The target is a thiol-disulfide isomerase or thioredoxin from Pseudomonadales.

Target sequence: MLNIWATWCLPCREEMPTLDSLQAQLGGEQFEVVALSVDHAGISVVEKFYRKTGIQHLRQYIDPSTLATSTLGIEGVPTTLLIDHNGREIGRLVGAAEWDSPAMMDLMTRAIDGIRN

Starting minibinder: SREEIAKLIAEVELLFAEVVDSGDLRKRDADVFKEFPATVQAVLRGEGDPEEILRKLREKKSQFAGMVRELQ

Backbone model:
């Protein structure tokens, strides 16, 4: 799962703890939440946000060139892509969500099981 | 010009973070805190006149720099 976000994006900041929780619960060899920041100021603003909010399970990723957003056709943040093992986008959600909700956990668990088929 | 836009975005991101981290956005004019993200999102879409974008970014830099000074 690829989440495109920025520290200046208030809905992004609100959902990031739920992404950290999702990573803590479902992260493994079959699934990773990749939270990719598009902040131009550099990785330090991401590190500061993680420290302030207590994010513990998400790795820190940054693309200050915004090359990934143009390549993926991202028109705004937050945007989340579900990507299979072949690098194929199989789903996309524009806007924030509660990623560790029971419904979202069930959806992601089914997606992981579908990879085995 | 494109490099100049990216540099100004980076400068305003640092100032924005200081204001947000020092105070609750709910206690301030929401419009002031919505305009910078909207400008950056337009840049992500490749939209807008580069000169108008620069003018907006310089304005936001001045506004947020002033807010940071008030926190001192």

Every structure and every change in binding described here is a computed prediction, not a measurement.

Problem. After the binder replacements L25→V + P37→G, does it attach to the target better than before?

Solution. No, it is predicted to attach about as before, so the starting design remains the baseline, the best so far. Binder position 25, in helix 2, has no stable target contact either way. In helix 3, P37 rests against target W8, which glycine only grazes. Binder Q41 gains contacts while D21 loses some, so the changes may offset each other.

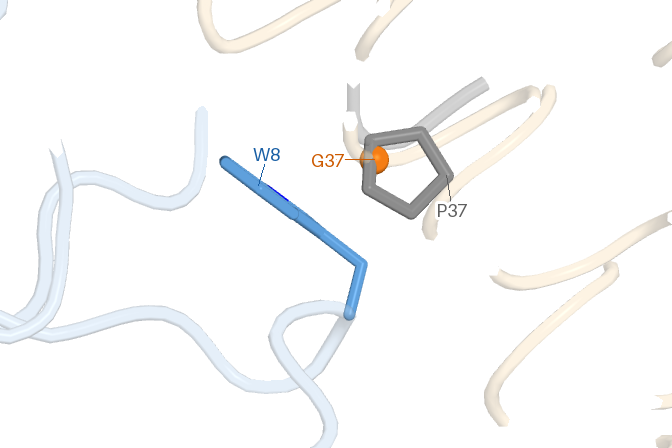
P37→G beside target W8, with the old side chain in gray, the new in orange and the target's residues in blue. Each close-up shows one of several predicted models, with close polar atoms joined by dashes; a bond that most other predictions lack is treated as absent in the text.

Problem. Does G23→E help or hurt?

Solution. It helps predicted binding greatly, and this variant becomes the baseline. Neither residue at this helix 2 position makes lasting contact with the target, and binder D21 even loses its bonds to target K48 and K52. The contacts do not explain the gain.

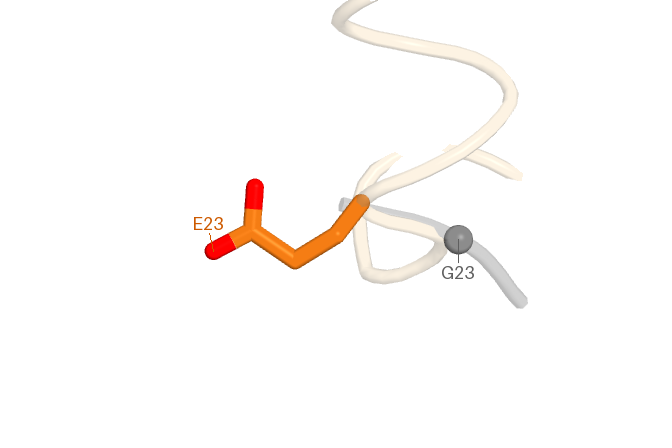
G23→E, with no target residue near enough to draw.

Problem. What is your verdict on E18→Q: a help, a hindrance or neither?

Solution. Neither, really, in the prediction, and the baseline stays. Binder E18, in helix 1, forms a salt bridge with target K48, whereas glutamine hardly reaches it. That bridge appears dispensable.

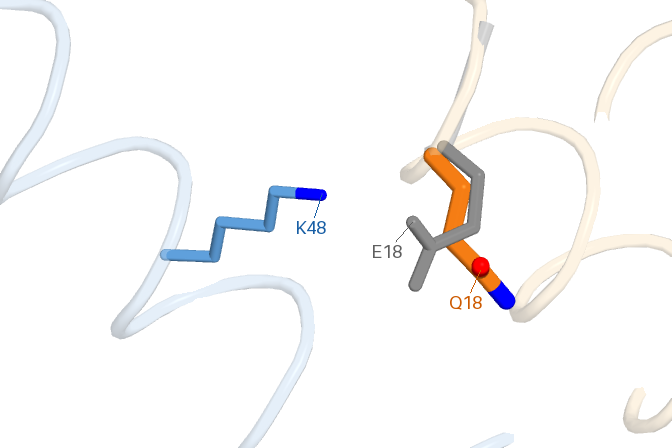
E18→Q beside target K48.

Problem. With R45→E, does the binder attach better?

Solution. No, it is predicted to attach less well, and R45 is kept. Both side chains lie against target E75 from helix 3. The likely cost is electrostatic, since a negative charge replaces a positive one next to an acidic residue.

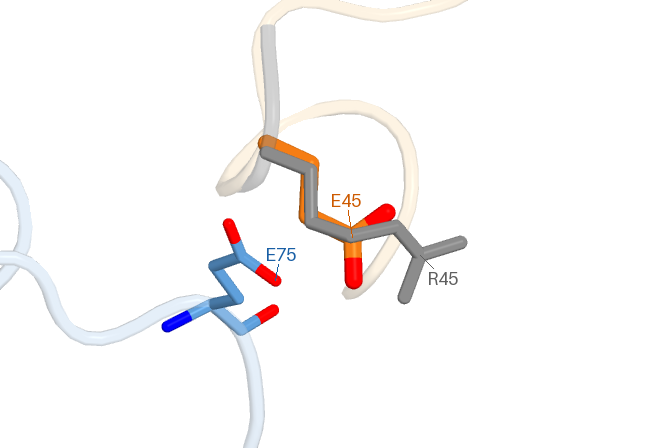
R45→E beside target E75.

Problem. Does E13→L help or hurt?

Solution. It hurts predicted binding badly and is discarded. From helix 1, binder E13 hydrogen-bonds to target W8 and to the backbone of H40 and A41, despite lying near the negative D39. Leucine's side chain can make none of these bonds, a plausible cause, although the variant cannot be placed reliably enough to read its contacts.

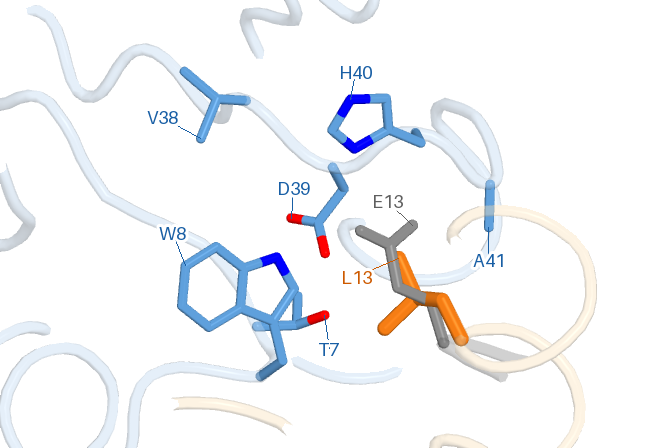
E13→L among target W8, D39, H40 and A41.

Problem. Is A17→Q a help, a hindrance or neither?

Solution. A hindrance to predicted binding, so the baseline stands. Binder A17, in helix 1, hydrogen-bonds through its backbone to target K48. Glutamine instead bonds to target T7 and R13 and touches V45. These contacts do not explain the decline, though new hydrogen bonds need not repay the cost of taking polar groups out of water.

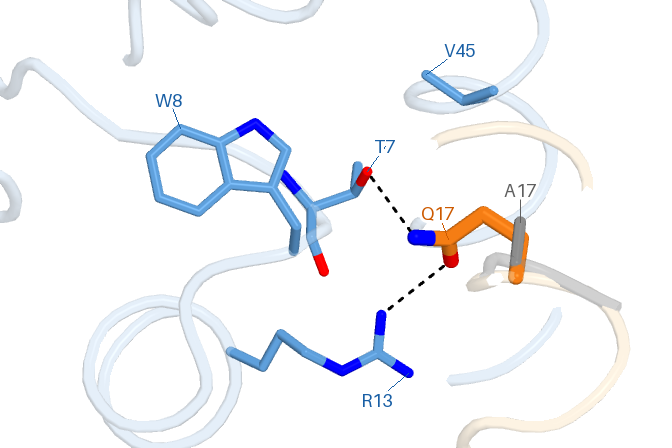
A17→Q with target T7, W8, R13 and V45.

Problem. After E13→F + Q41→N, does the binder hold the target better?

Solution. No, its predicted hold is far weaker, and neither replacement is kept. Phenylalanine cannot supply the hydrogen bonds of binder E13. Asparagine shortens binder Q41, which sits in helix 3 against target W8 and bonds to the backbone of V77. The variant's placement is uncertain, and the two effects cannot be separated.

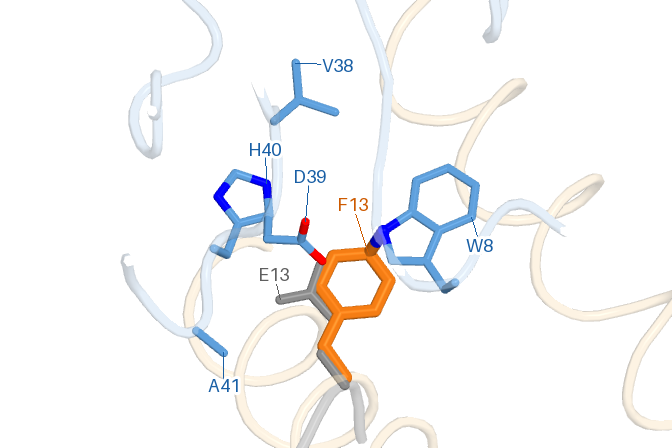
E13→F among target W8, D39, H40 and A41.

Problem. Does F16→Y help or hurt?

Solution. It hurts, by the prediction, and F16 stays. This helix 1 ring leans on target W8. Tyrosine keeps that contact and adds a hydrogen bond to the W8 backbone. Perhaps its hydroxyl costs more to bury than the bond returns.

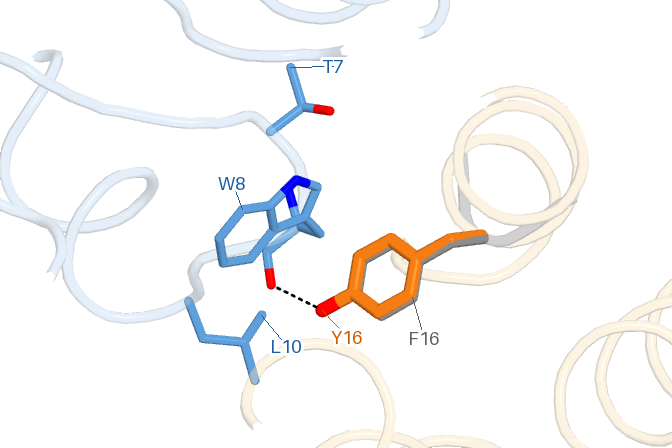
F16→Y with target T7, W8 and L10.

Problem. How would you judge A17→E + Q41→E: a help, a hindrance or neither?

Solution. A help to predicted binding, and both enter the baseline. Where alanine offered a backbone bond to target K48, binder E17 forms salt bridges with target R13 and K52, lies against V45 and K48, and bonds through its backbone to K52. Binder E41 keeps glutamine's contacts with target W8 and V77, while binder R45 gains a bond to the backbone of target E75. Matching the positive patch is a reasonable explanation, but neither replacement is tested alone.

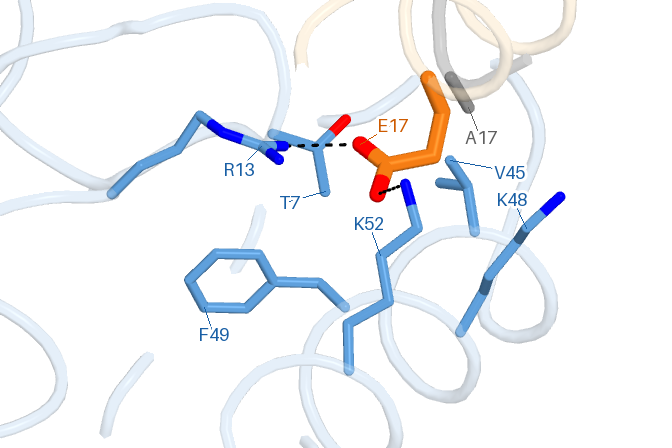
A17→E with target R13, V45, K48 and K52.

Problem. Does A6→P + L14→E make the binder attach better?

Solution. Yes, it is predicted to attach better, and the pair is carried forward. Both lie in helix 1. Proline, like alanine, only brushes target H40. Binder E14 keeps leucine's contact with target A41 and adds contact with V45, a hydrogen bond to S44 and a salt bridge with K48, while binder E17 lets go of V45. The new bonds may contribute, though an effect of proline cannot be excluded.

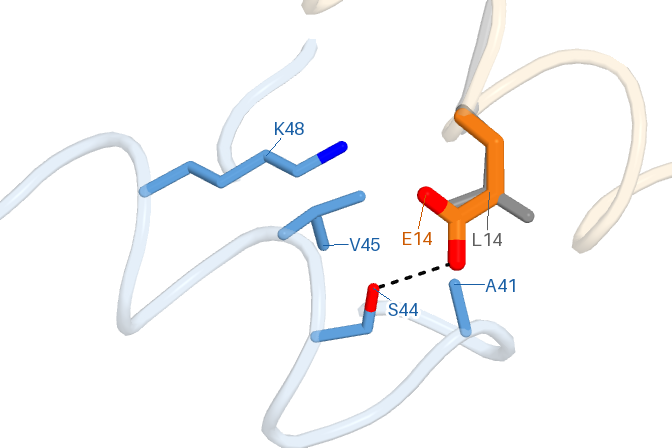
L14→E with target A41, S44, V45 and K48.

Problem. Does E14→Y help or hurt?

Solution. It hurts modelled binding, so E14 remains. Tyrosine still touches target A41 and bonds to S44, but gives up the V45 contact and the K48 salt bridge. This single replacement suggests that glutamate's charge or fit matters beyond its hydrogen bond.

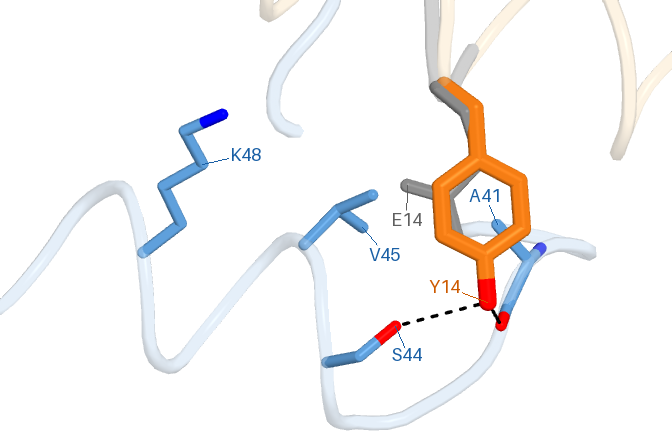
E14→Y with target A41, S44, V45 and K48.

Problem. What is your verdict on E14→R + D21→L: a help, a hindrance or neither?

Solution. A hindrance, as computed, and both are dropped. Arginine loses the bonds to target S44 and K48 and scarcely meets A41 and V45. In the binder's loop, leucine trades the salt bridges of D21 with target R13 and K52 for simple contact with K52. Both remove negative charge facing a positive patch, so either could be responsible.

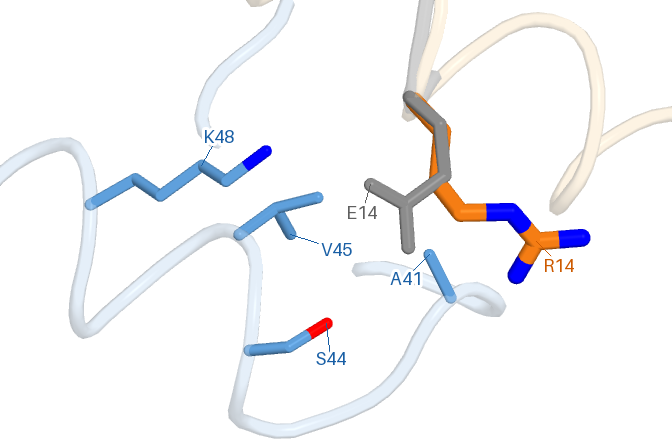
E14→R with target A41, S44, V45 and K48.

Problem. After E18→F, does the binder attach better than before?

Solution. No, predicted binding is about the same, and the baseline is unchanged. The salt bridge with target K48 disappears, and phenylalanine finds no regular partner. As with glutamine here, losing the bridge seems to cost little.

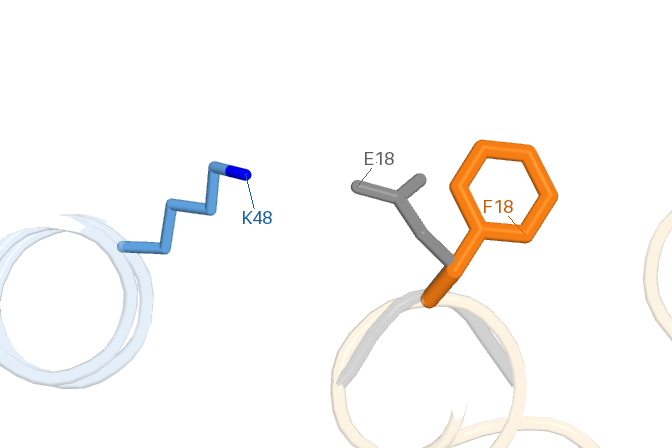
E18→F beside target K48.

Problem. Does E13→I + E17→I help or hurt?

Solution. It hurts severely in the prediction, and both glutamates stay. Binder I13 touches target W8, A41 and V45, and binder I17 also touches V45, but the glutamates' hydrogen bonds and salt bridges are gone. Binder E14 loses target S44 and V45 too. Nonpolar contact apparently cannot replace this polar network, though each replacement's share is unknown.

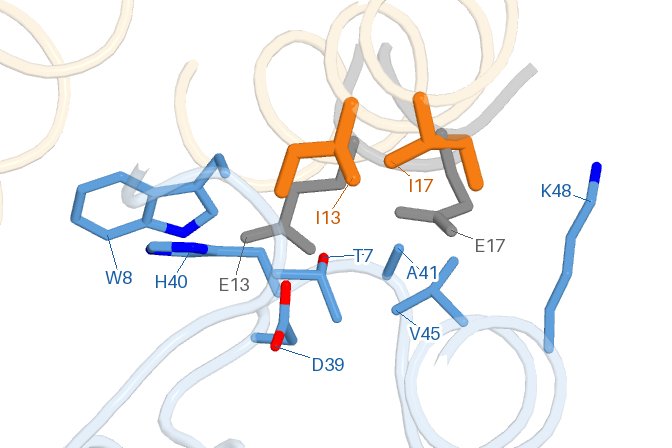
E13→I + E17→I with target W8, H40, A41, V45 and K48.

Problem. Is P6→T + E41→F a help, a hindrance or neither?

Solution. A large hindrance to predicted binding, so the baseline holds. Threonine, like proline, just skims target H40. Binder F41 lies against target W8, G76 and V77 but lacks glutamate's bond to the V77 backbone. Binder L44 and R45 also stop resting against target W8 and E75, respectively. The bulky ring may unsettle helix 3, but losing proline could matter too.

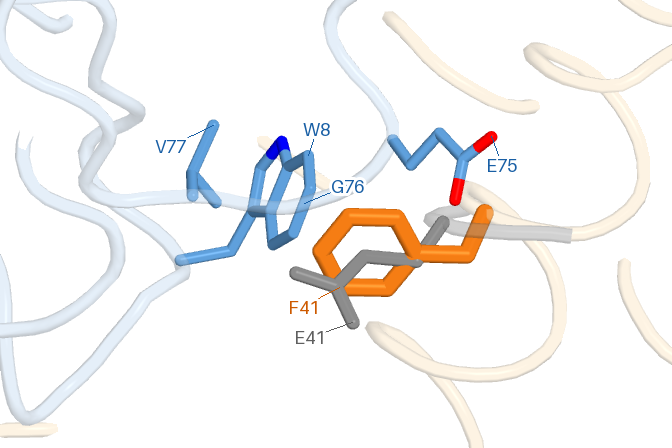
E41→F with target W8, E75, G76 and V77.

Problem. With E13→R + F16→R, does the binder attach better?

Solution. No, it is predicted to attach far less well, and the variant is set aside. No trustworthy bound arrangement emerges, so its contacts are unknown. Binder E13 and F16 both meet target W8, and two long, positive side chains presumably cannot reproduce their hydrogen bonding and ring packing.

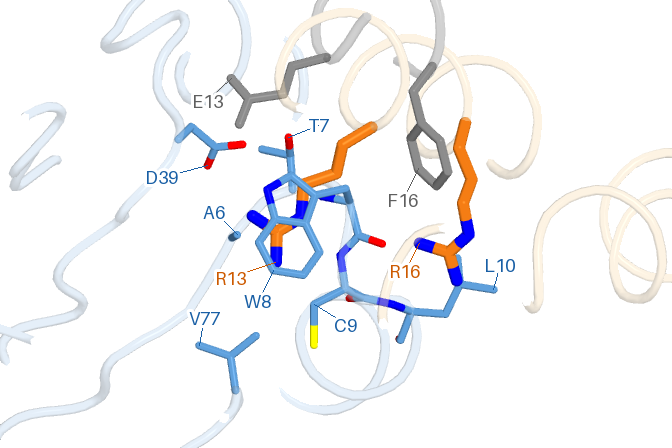
E13→R + F16→R, laid onto the earlier design's pose, with target T7, W8, L10 and D39.

Problem. Does E13→Q help or hurt?

Solution. It hurts predicted binding greatly, and E13 is retained. Glutamine keeps the bonds to the backbone of target H40 and A41 and removes the like charge near D39. However, it loses the hydrogen bond to target W8, and binder E14 loses its contacts with target A41, S44 and V45. Glutamate accepts hydrogen bonds at both oxygens, while glutamine swaps one for a donor, so this site seems to need the carboxylate itself.

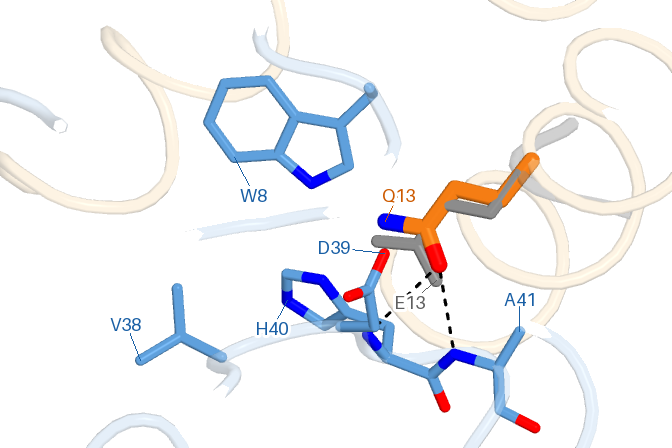
E13→Q among target W8, D39, H40 and A41.

Problem. How would you judge P6→N + A10→V: a help, a hindrance or neither?

Solution. A hindrance in the model, and neither is adopted. Binder N6 meets target H40 more fully than proline does, and V10, like alanine, sits against target H40 and A41. Yet binder E14 loses its contacts with target A41 and V45 and its bridge to K48. The larger valine may nudge helix 1, though asparagine's part is unresolved.

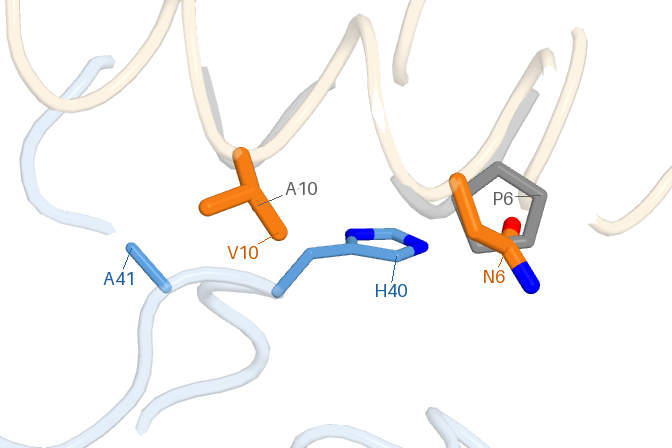
P6→N + A10→V beside target H40 and A41.

Problem. After E41→K, does the binder attach better?

Solution. No, it is expected to attach less well, and E41 stays. Lysine still touches target W8 but loses the hydrogen bond to the V77 backbone. Glutamate and glutamine both make that bond, suggesting that the position needs an acceptor, which lysine's side chain lacks.

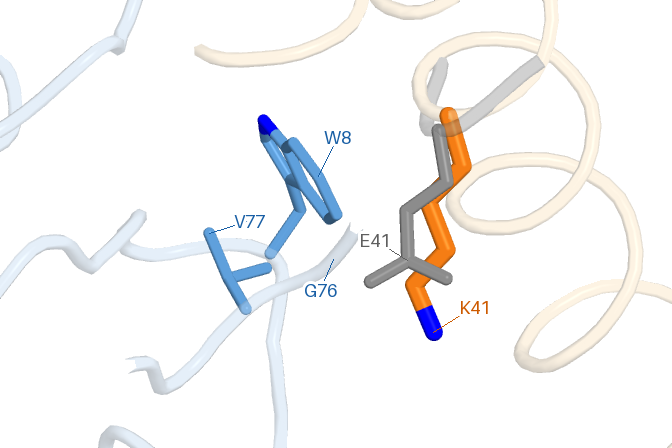
E41→K with target W8, G76 and V77.

The best design overall carries A6→P + L14→E + A17→E + G23→E + Q41→E. It is predicted to bind far better than the starting design, and its interface is modelled with confidence.

Final sequence: SREEIPKLIAEVEELFEEVVDSEDLRKRDADVFKEFPATVEAVLRGEGDPEEILRKLREKKSQFAGMVRELQ

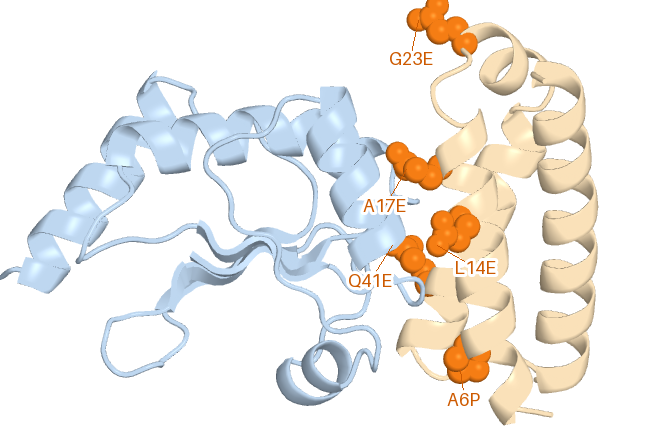
The final complex, with the target in pale blue, the binder in pale orange and the side chains that differ from the start as orange spheres.

The predictions favor, above all, glutamate at binder position 13, bonding to target W8 and the backbone of H40 and A41. Every variant that replaces it fares far worse, even with glutamine. Binder F16, F36, P37, V40 and L44 provide a nonpolar surface around target W8, with phenylalanine preferred to tyrosine at 16. Binder I9 and the small A10 rest against target H40.

Facing the target's positive R13, K48 and K52, the predictions favor acidic side chains at binder positions 14, 17 and 21, although the evidence at 17 and 21 comes from paired replacements. Position 18 is tolerant. In helix 3, they favor a hydrogen-bond acceptor at 41 that reaches the backbone of target V77, and arginine over glutamate at 45, beside target E75. Glutamate is also strongly favored over glycine at binder position 23, for reasons the contacts do not reveal.

The changes to avoid, on these predictions, are trading the bonded glutamates at binder positions 13, 14 and 41 for hydrophobic or positive side chains, and adding bulk or a hydrogen bond on the assumption that more contact must help.